This site on a bacterial YbaB/EbfC family DNA-binding protein poses a mixed chemical problem. Its largely helical surface sets greasy methionines and leucines among glutamines and charged residues, so a binder has to cover nonpolar patches without stranding the polar groups beside them.

Target sequence: MKMFGNLKQIMEAKAKIDKMQKELKNTRIEESGMDGKIKVIVNGTGEVIDIKLSEEIFKVQDIKKIEKTIVNLINSAQKKAQQQSLQKMQELLKDLPPEVRKQLGI

Starting nanobody (VHH): EVQLVESGGGVVQPGGSLRLSCVASRIGFGYLIMAWYRQTPGNQRDWLATIIPGMPDNYADSVKGRFTVSRDNAKNTVYLQMNSLRPEDTALYYCRDAFYDYWGQGTLVTVSS

Folding the sequences together gives this model.
Amino acid sequence: MKMFGNLKQIMEAKAKIDKMQKELKNTRIEESGMDGKIKVIVNGTGEVIDIKLSEEIFKVQDIKKIEKTIVNLINSAQKKAQQQSLQKMQELLKDLPPEVRKQLGI
Amino acid sequence: EVQLVESGGGVVQPGGSLRLSCVASRIGFGYLIMAWYRQTPGNQRDWLATIIPGMPDNYADSVKGRFTVSRDNAKNTVYLQMNSLRPEDTALYYCRDAFYDYWGQGTLVTVSS
């Protein structure tokens, strides 16, 4: 009965998944635009954490350009977060036995 | 936080087909490992299929060749195409975000002869 033989592997895989979840939430990915006047920060899950504008942004007299830049920076940061998280997940999963993956539903 | 809503369940004859949908509210801010499960009364939820971007889809032996999982990122939706349905496929079907362990409320599939 493989269930008892796999218990240690299941617990280790769950611990690695939990660790990865914490790492993703604590990771910060920053994109900047307009020569550093606009910065967007997301975490590893793609959640937007902060948007920072320098006071020099008031020299930019085109509010539509500012808005468009923010949208582009958010999209770019979220894409990087997705690529990073996918890479980490693939590395975690490549060595898991099929029975362990089945038990975790991954 | 992610909300998952399943739909597409119904009553179908043996040998028939159904396509289930699972709409996620916030797929676009990260990655999602999406899975389908089913449950009959008095039993634990059974894993059926998992879809992970960039990796081969994975299926339980009981549904391999009959069920196909897919996703449409533009619609934030994951699908379960169920073909050659059998009475033993009668169950409440759930989608799950397997990474964050979020579950939908389920959609009922009844295969009656």

Residues are numbered sequentially along each chain, not by an antibody scheme. All structures and outcomes here are computed from models of the interface, not measured.

The first design, N to L at position 58 in CDR2, is predicted to improve binding. The asparagine only grazes target R101 and I106, whereas leucine rests against target R101 and K102, probably suiting the hydrocarbon stems of these basic residues. Binder L32 also gains contact with target S85 and L86, and binder I33 with target I106. The substitution is carried forward.

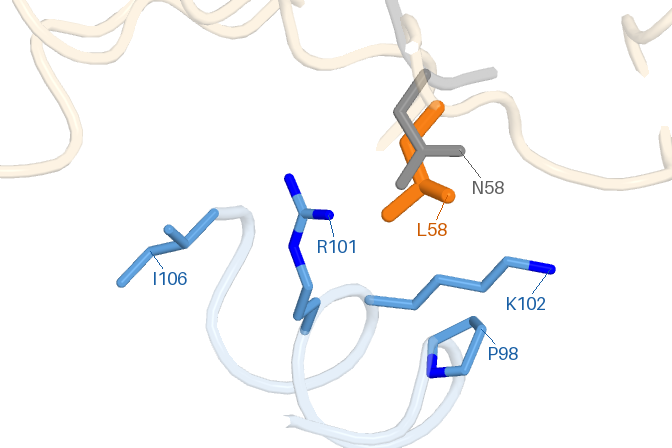
N to L at position 58, with the old side chain gray, the new one orange and target P98, R101, K102 and I106 blue. The close-ups each come from a single predicted structure, whose polar contacts are dashed; the text follows the consensus of the predictions, so the two can differ.

F to Y at position 99 in CDR3 is expected to reduce affinity sharply relative to the best design so far. The phenylalanine sits among target M20, Q21, L24 and M89, its backbone hydrogen-bonded to Q21. With tyrosine, the nanobody cannot be placed reliably, perhaps because the rigid ring would force a hydroxyl into mostly nonpolar surroundings.

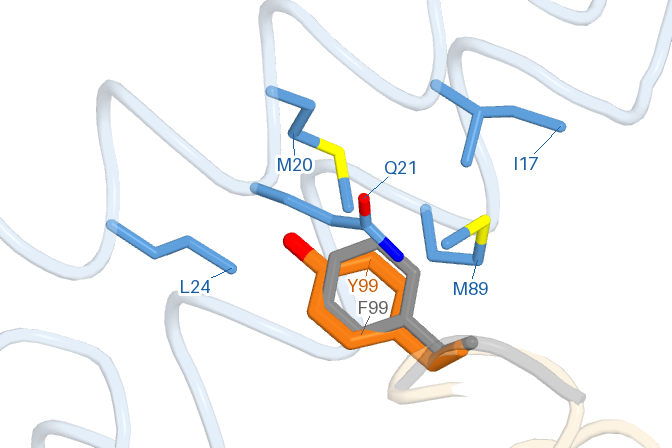
F to Y at position 99, overlaid on the earlier pose, with target I17, M20, Q21, L24 and M89.

In CDR1, I to T at position 27 leaves predicted binding essentially unchanged. The isoleucine merely brushes target Q78 and threonine finds no steady partner, so there seems little to lose. Isoleucine stays.

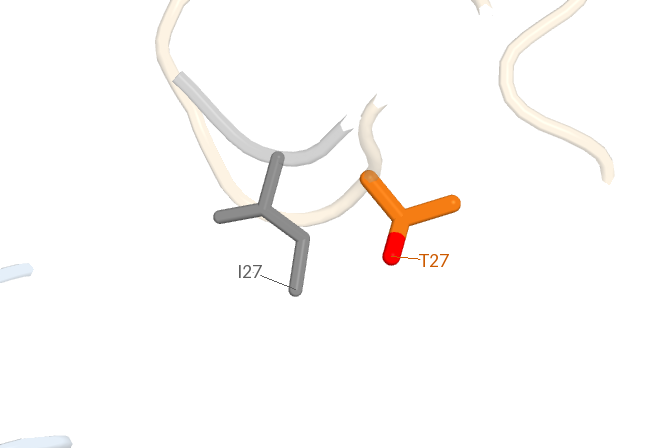
I to T at position 27, with the old binder overlaid on the new pose and no target residue near enough to draw.

The design with Y to G at position 100 underperforms badly in silico. This CDR3 tyrosine lies against target T45, and the glycine design has no dependable pose. Removing the side chain may leave a gap, loosen the loop, or both.

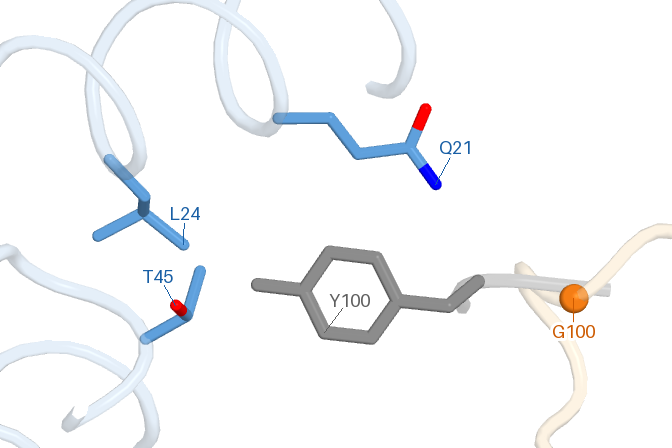
Y to G at position 100, overlaid on the earlier pose, with target Q21, L24 and T45.

G to E at position 30 in CDR1 is expected to enhance affinity. The glycine has no steady contact, while glutamate forms a salt bridge with target K79, the likely source of the gain. Nearby contacts rearrange: binder I27 gains target N75, and binder Y31 gains target K79 and Q82, while the contacts recently acquired by binder L32 and I33 lapse. E30 joins L58 in the best design so far.

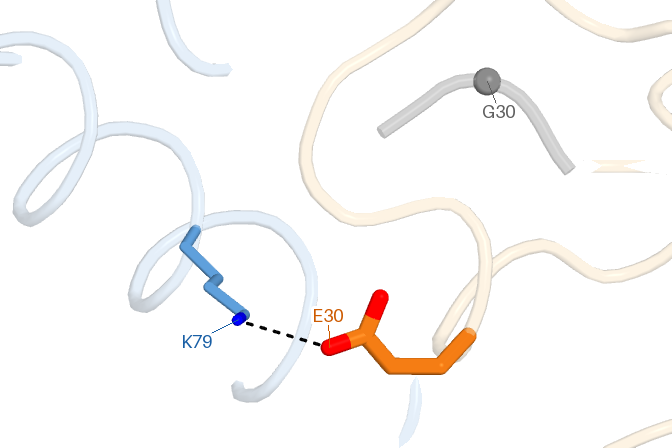
G to E at position 30, with target K79 and the old binder overlaid on the new pose.

G to P at position 54 in CDR2 is predicted to impair binding severely. The glycine's faint contact with target Q90 disappears, and neighboring binder P53 loses its packing against target L86. Proline's restricted backbone may distort the loop.

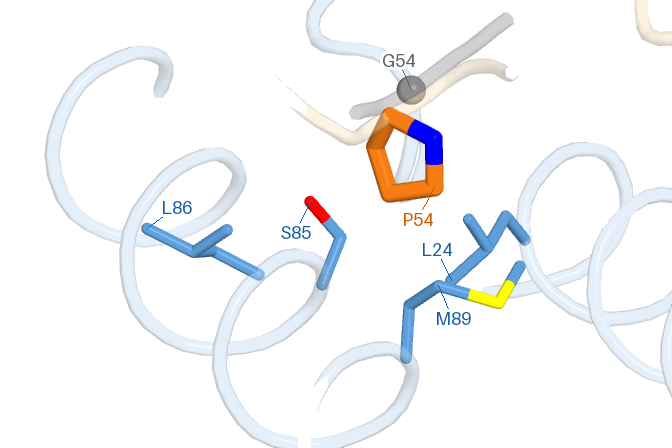
G to P at position 54, with target L24, S85, L86 and M89 and the old binder overlaid on the new pose.

With F to R at position 99, the design underperforms the best design so far in silico. Arginine keeps the backbone hydrogen bond to target Q21 and the packing against S85, and adds hydrogen bonds to target Q82 and S85. However, it gives up phenylalanine's packing against target M20, Q21, L24 and M89. The new polar bonds apparently do not repay the lost nonpolar contact.

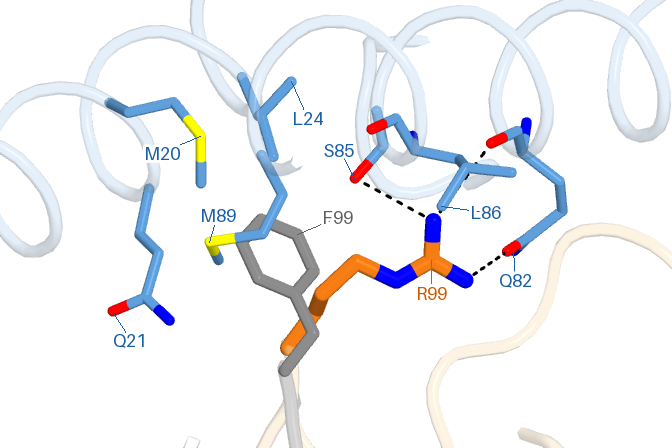
F to R at position 99, with target M20, Q21, L24, Q82, S85, L86 and M89.

Y to L at position 100 makes little difference to expected affinity. Tyrosine contacts target T45 and now hydrogen-bonds to target S85, while leucine only skims target L24 and Q82. Set beside the glycine result, this suggests that bulk or backbone restraint matters more than the ring or hydroxyl. Tyrosine is retained.

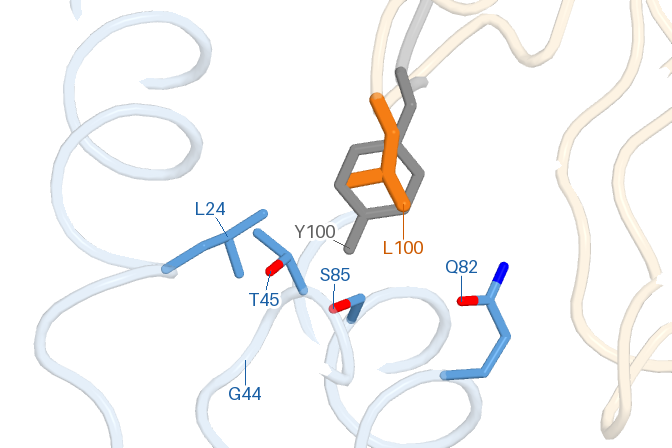
Y to L at position 100, with target L24, G44, T45, Q82 and S85.

I to D at position 27 is expected to reduce affinity greatly. In the best design so far, isoleucine leans on target N75 and K79; with aspartate, no trustworthy pose emerges. A charge may be costly to bury here or may repel binder E30. Threonine's neutral result predates E30, so the two substitutions are not strictly comparable.

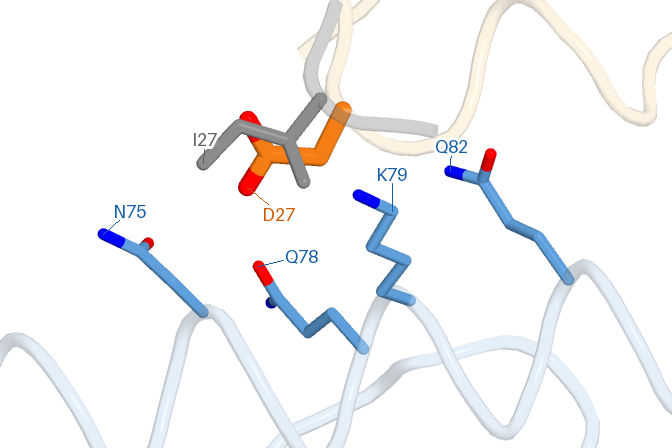
I to D at position 27, overlaid on the earlier pose, with target N75, Q78, K79 and Q82.

The design carrying G to M at position 54 underperforms by a wide margin in silico. Both residues make only glancing contact with target Q90, so the contacts do not explain the loss. Since proline also fares poorly, the loop may need a backbone shape that glycine adopts most easily.

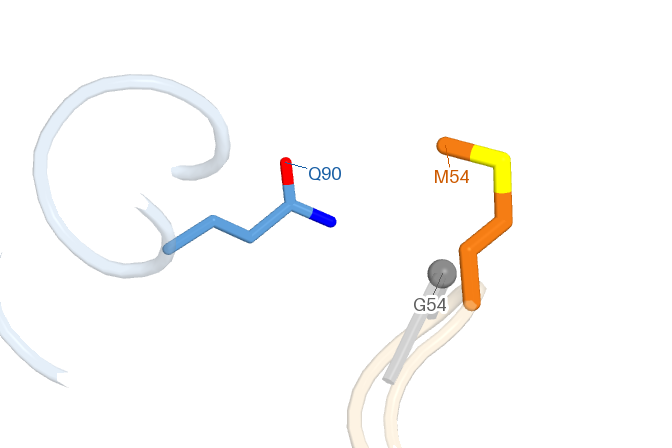
G to M at position 54, with target Q90.

F to M at position 99 outperforms the best design so far in silico. Methionine keeps the packing against target M20, S85 and M89 and the backbone hydrogen bond to Q21. It sheds the ring's packing against target Q21 and L24, and binder T50 loses target I106, so added contacts cannot explain the gain. A flexible nonpolar chain may simply fit more comfortably than a ring. M99 is carried forward.

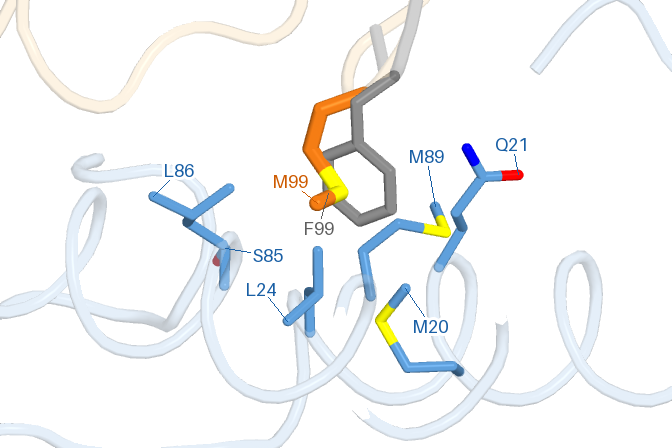
F to M at position 99, with target M20, Q21, L24, S85, L86 and M89.

L to Q at position 32 in CDR1 is predicted neither to improve nor to impair binding. Leucine rests on target Q82 and glutamine scarcely reaches it, which suggests that this contact contributes little. Leucine stays.

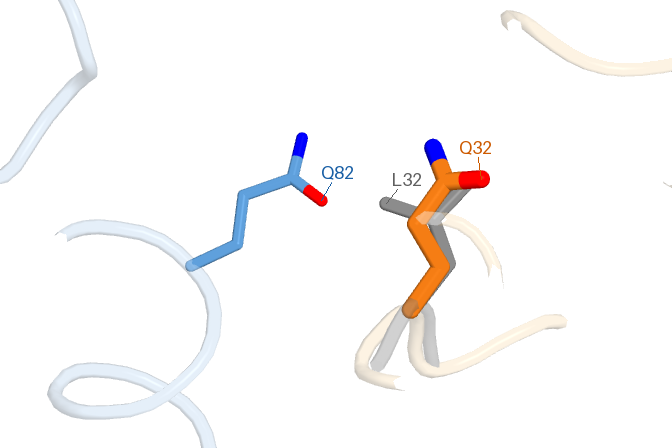
L to Q at position 32, with target Q82.

In CDR3, A to P at position 98 performs about level with the best design so far in silico. The backbone hydrogen bond to target Q21 survives, and both the proline and binder T50 gain contact with target I106. Binder R26 replaces binder L32 in packing against target Q82. These shifts bring no evident benefit, and alanine is kept.

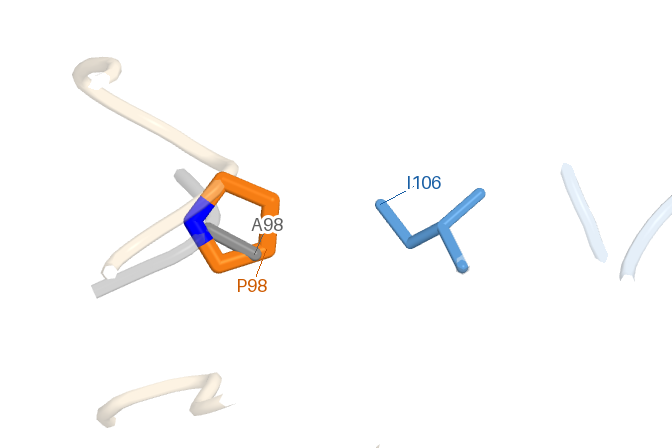
A to P at position 98, with target I106.

D to P at position 57 in CDR2 leaves expected affinity about where it is. Neither residue holds a steady target contact. Elsewhere, gains and losses seem to cancel: the hydrogen bond to target Q82 passes from binder R26 to the backbone of binder I27, binder T50 gains target I106, and binder M55 loses target L93. The substitution is not adopted.

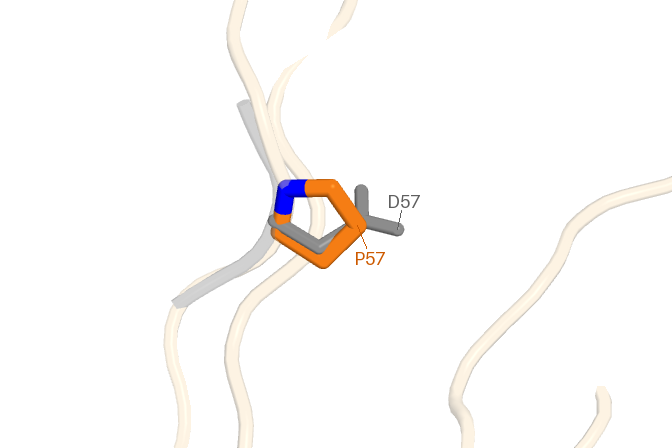
D to P at position 57, with no target residue near enough to draw.

Y to D at position 31 in CDR1 is predicted to impair binding heavily. Tyrosine spreads across target K79, Q82, Q83 and L86. With aspartate, the nanobody takes a different pose, in which this residue makes a backbone hydrogen bond with target K14. A short, charged side chain probably cannot replace the ring's broad surface.

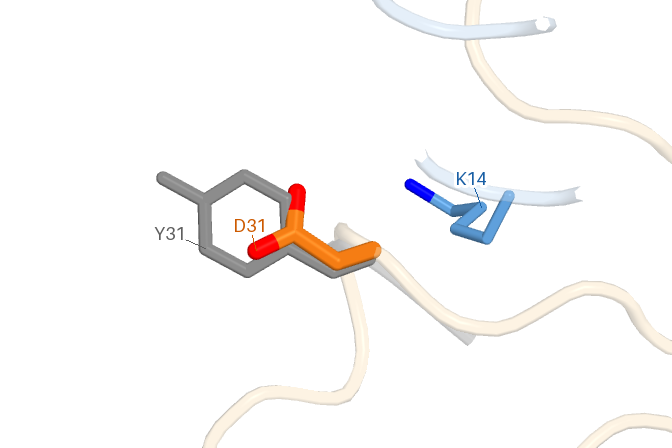
Y to D at position 31, with target K14 and the old binder overlaid on the new pose.

G to P at position 28 in CDR1 is expected to reduce affinity. Glycine lightly touches target K79 and Q82, whereas proline settles against target Q78 and K79 and makes a backbone hydrogen bond to Q82. Binder T50 gains target I106, but binder R26 loses its hydrogen bond to target Q82. That loss, or strain in the loop, may outweigh the added contacts.

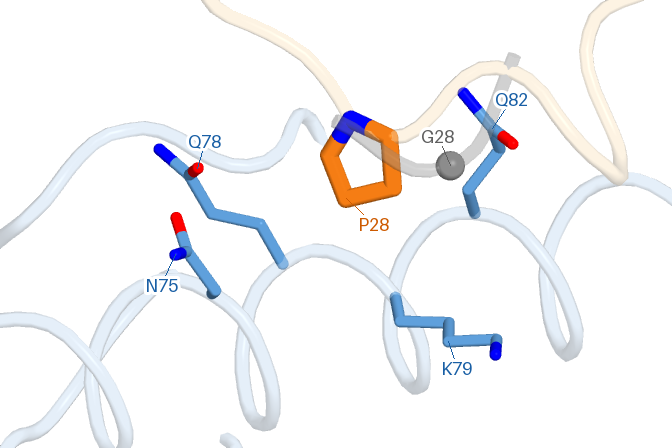
G to P at position 28, with target N75, Q78, K79 and Q82.

The best design overall combines G to E at position 30, N to L at position 58 and F to M at position 99. It far outperforms the starting nanobody in silico, and its interface is predicted with confidence.

Final sequence: EVQLVESGGGVVQPGGSLRLSCVASRIGFEYLIMAWYRQTPGNQRDWLATIIPGMPDLYADSVKGRFTVSRDNAKNTVYLQMNSLRPEDTALYYCRDAMYDYWGQGTLVTVSS

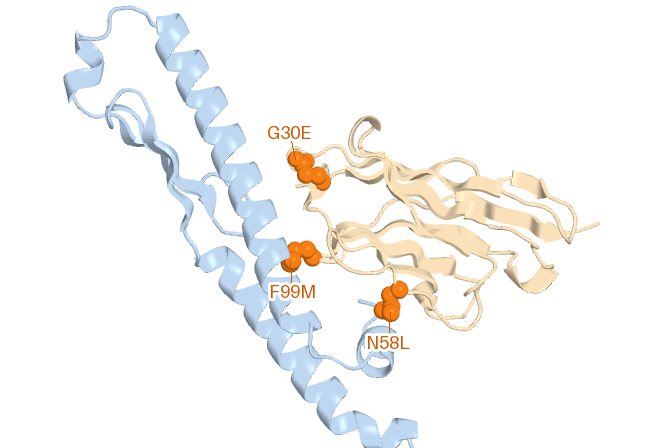
The final complex, with the target pale blue, the binder pale orange and the side chains that differ from the start as orange spheres.

Against this target, the predictions favor nonpolar packing supported by a well-placed charge. They prefer a flexible hydrophobic side chain at binder position 99 against target M20 and M89, leucine at 58 along target R101 and K102, and glutamate at 30 opposite target K79. They also favor keeping tyrosine at binder position 31, glycine at 54 and a bulky residue such as tyrosine or leucine at 100. Binder I33, W47, T50, P53 and M55 contact target residues from L86 to I106 in the model, but their preferences are untested.

The predictions disfavor aspartate at binder positions 27 and 31, tyrosine or arginine at 99, glycine at 100, proline at 28, and proline or methionine at 54. Extra contacts alone are a poor guide here, and appear not to pay when they cost nonpolar packing or constrain a loop at one of its glycines.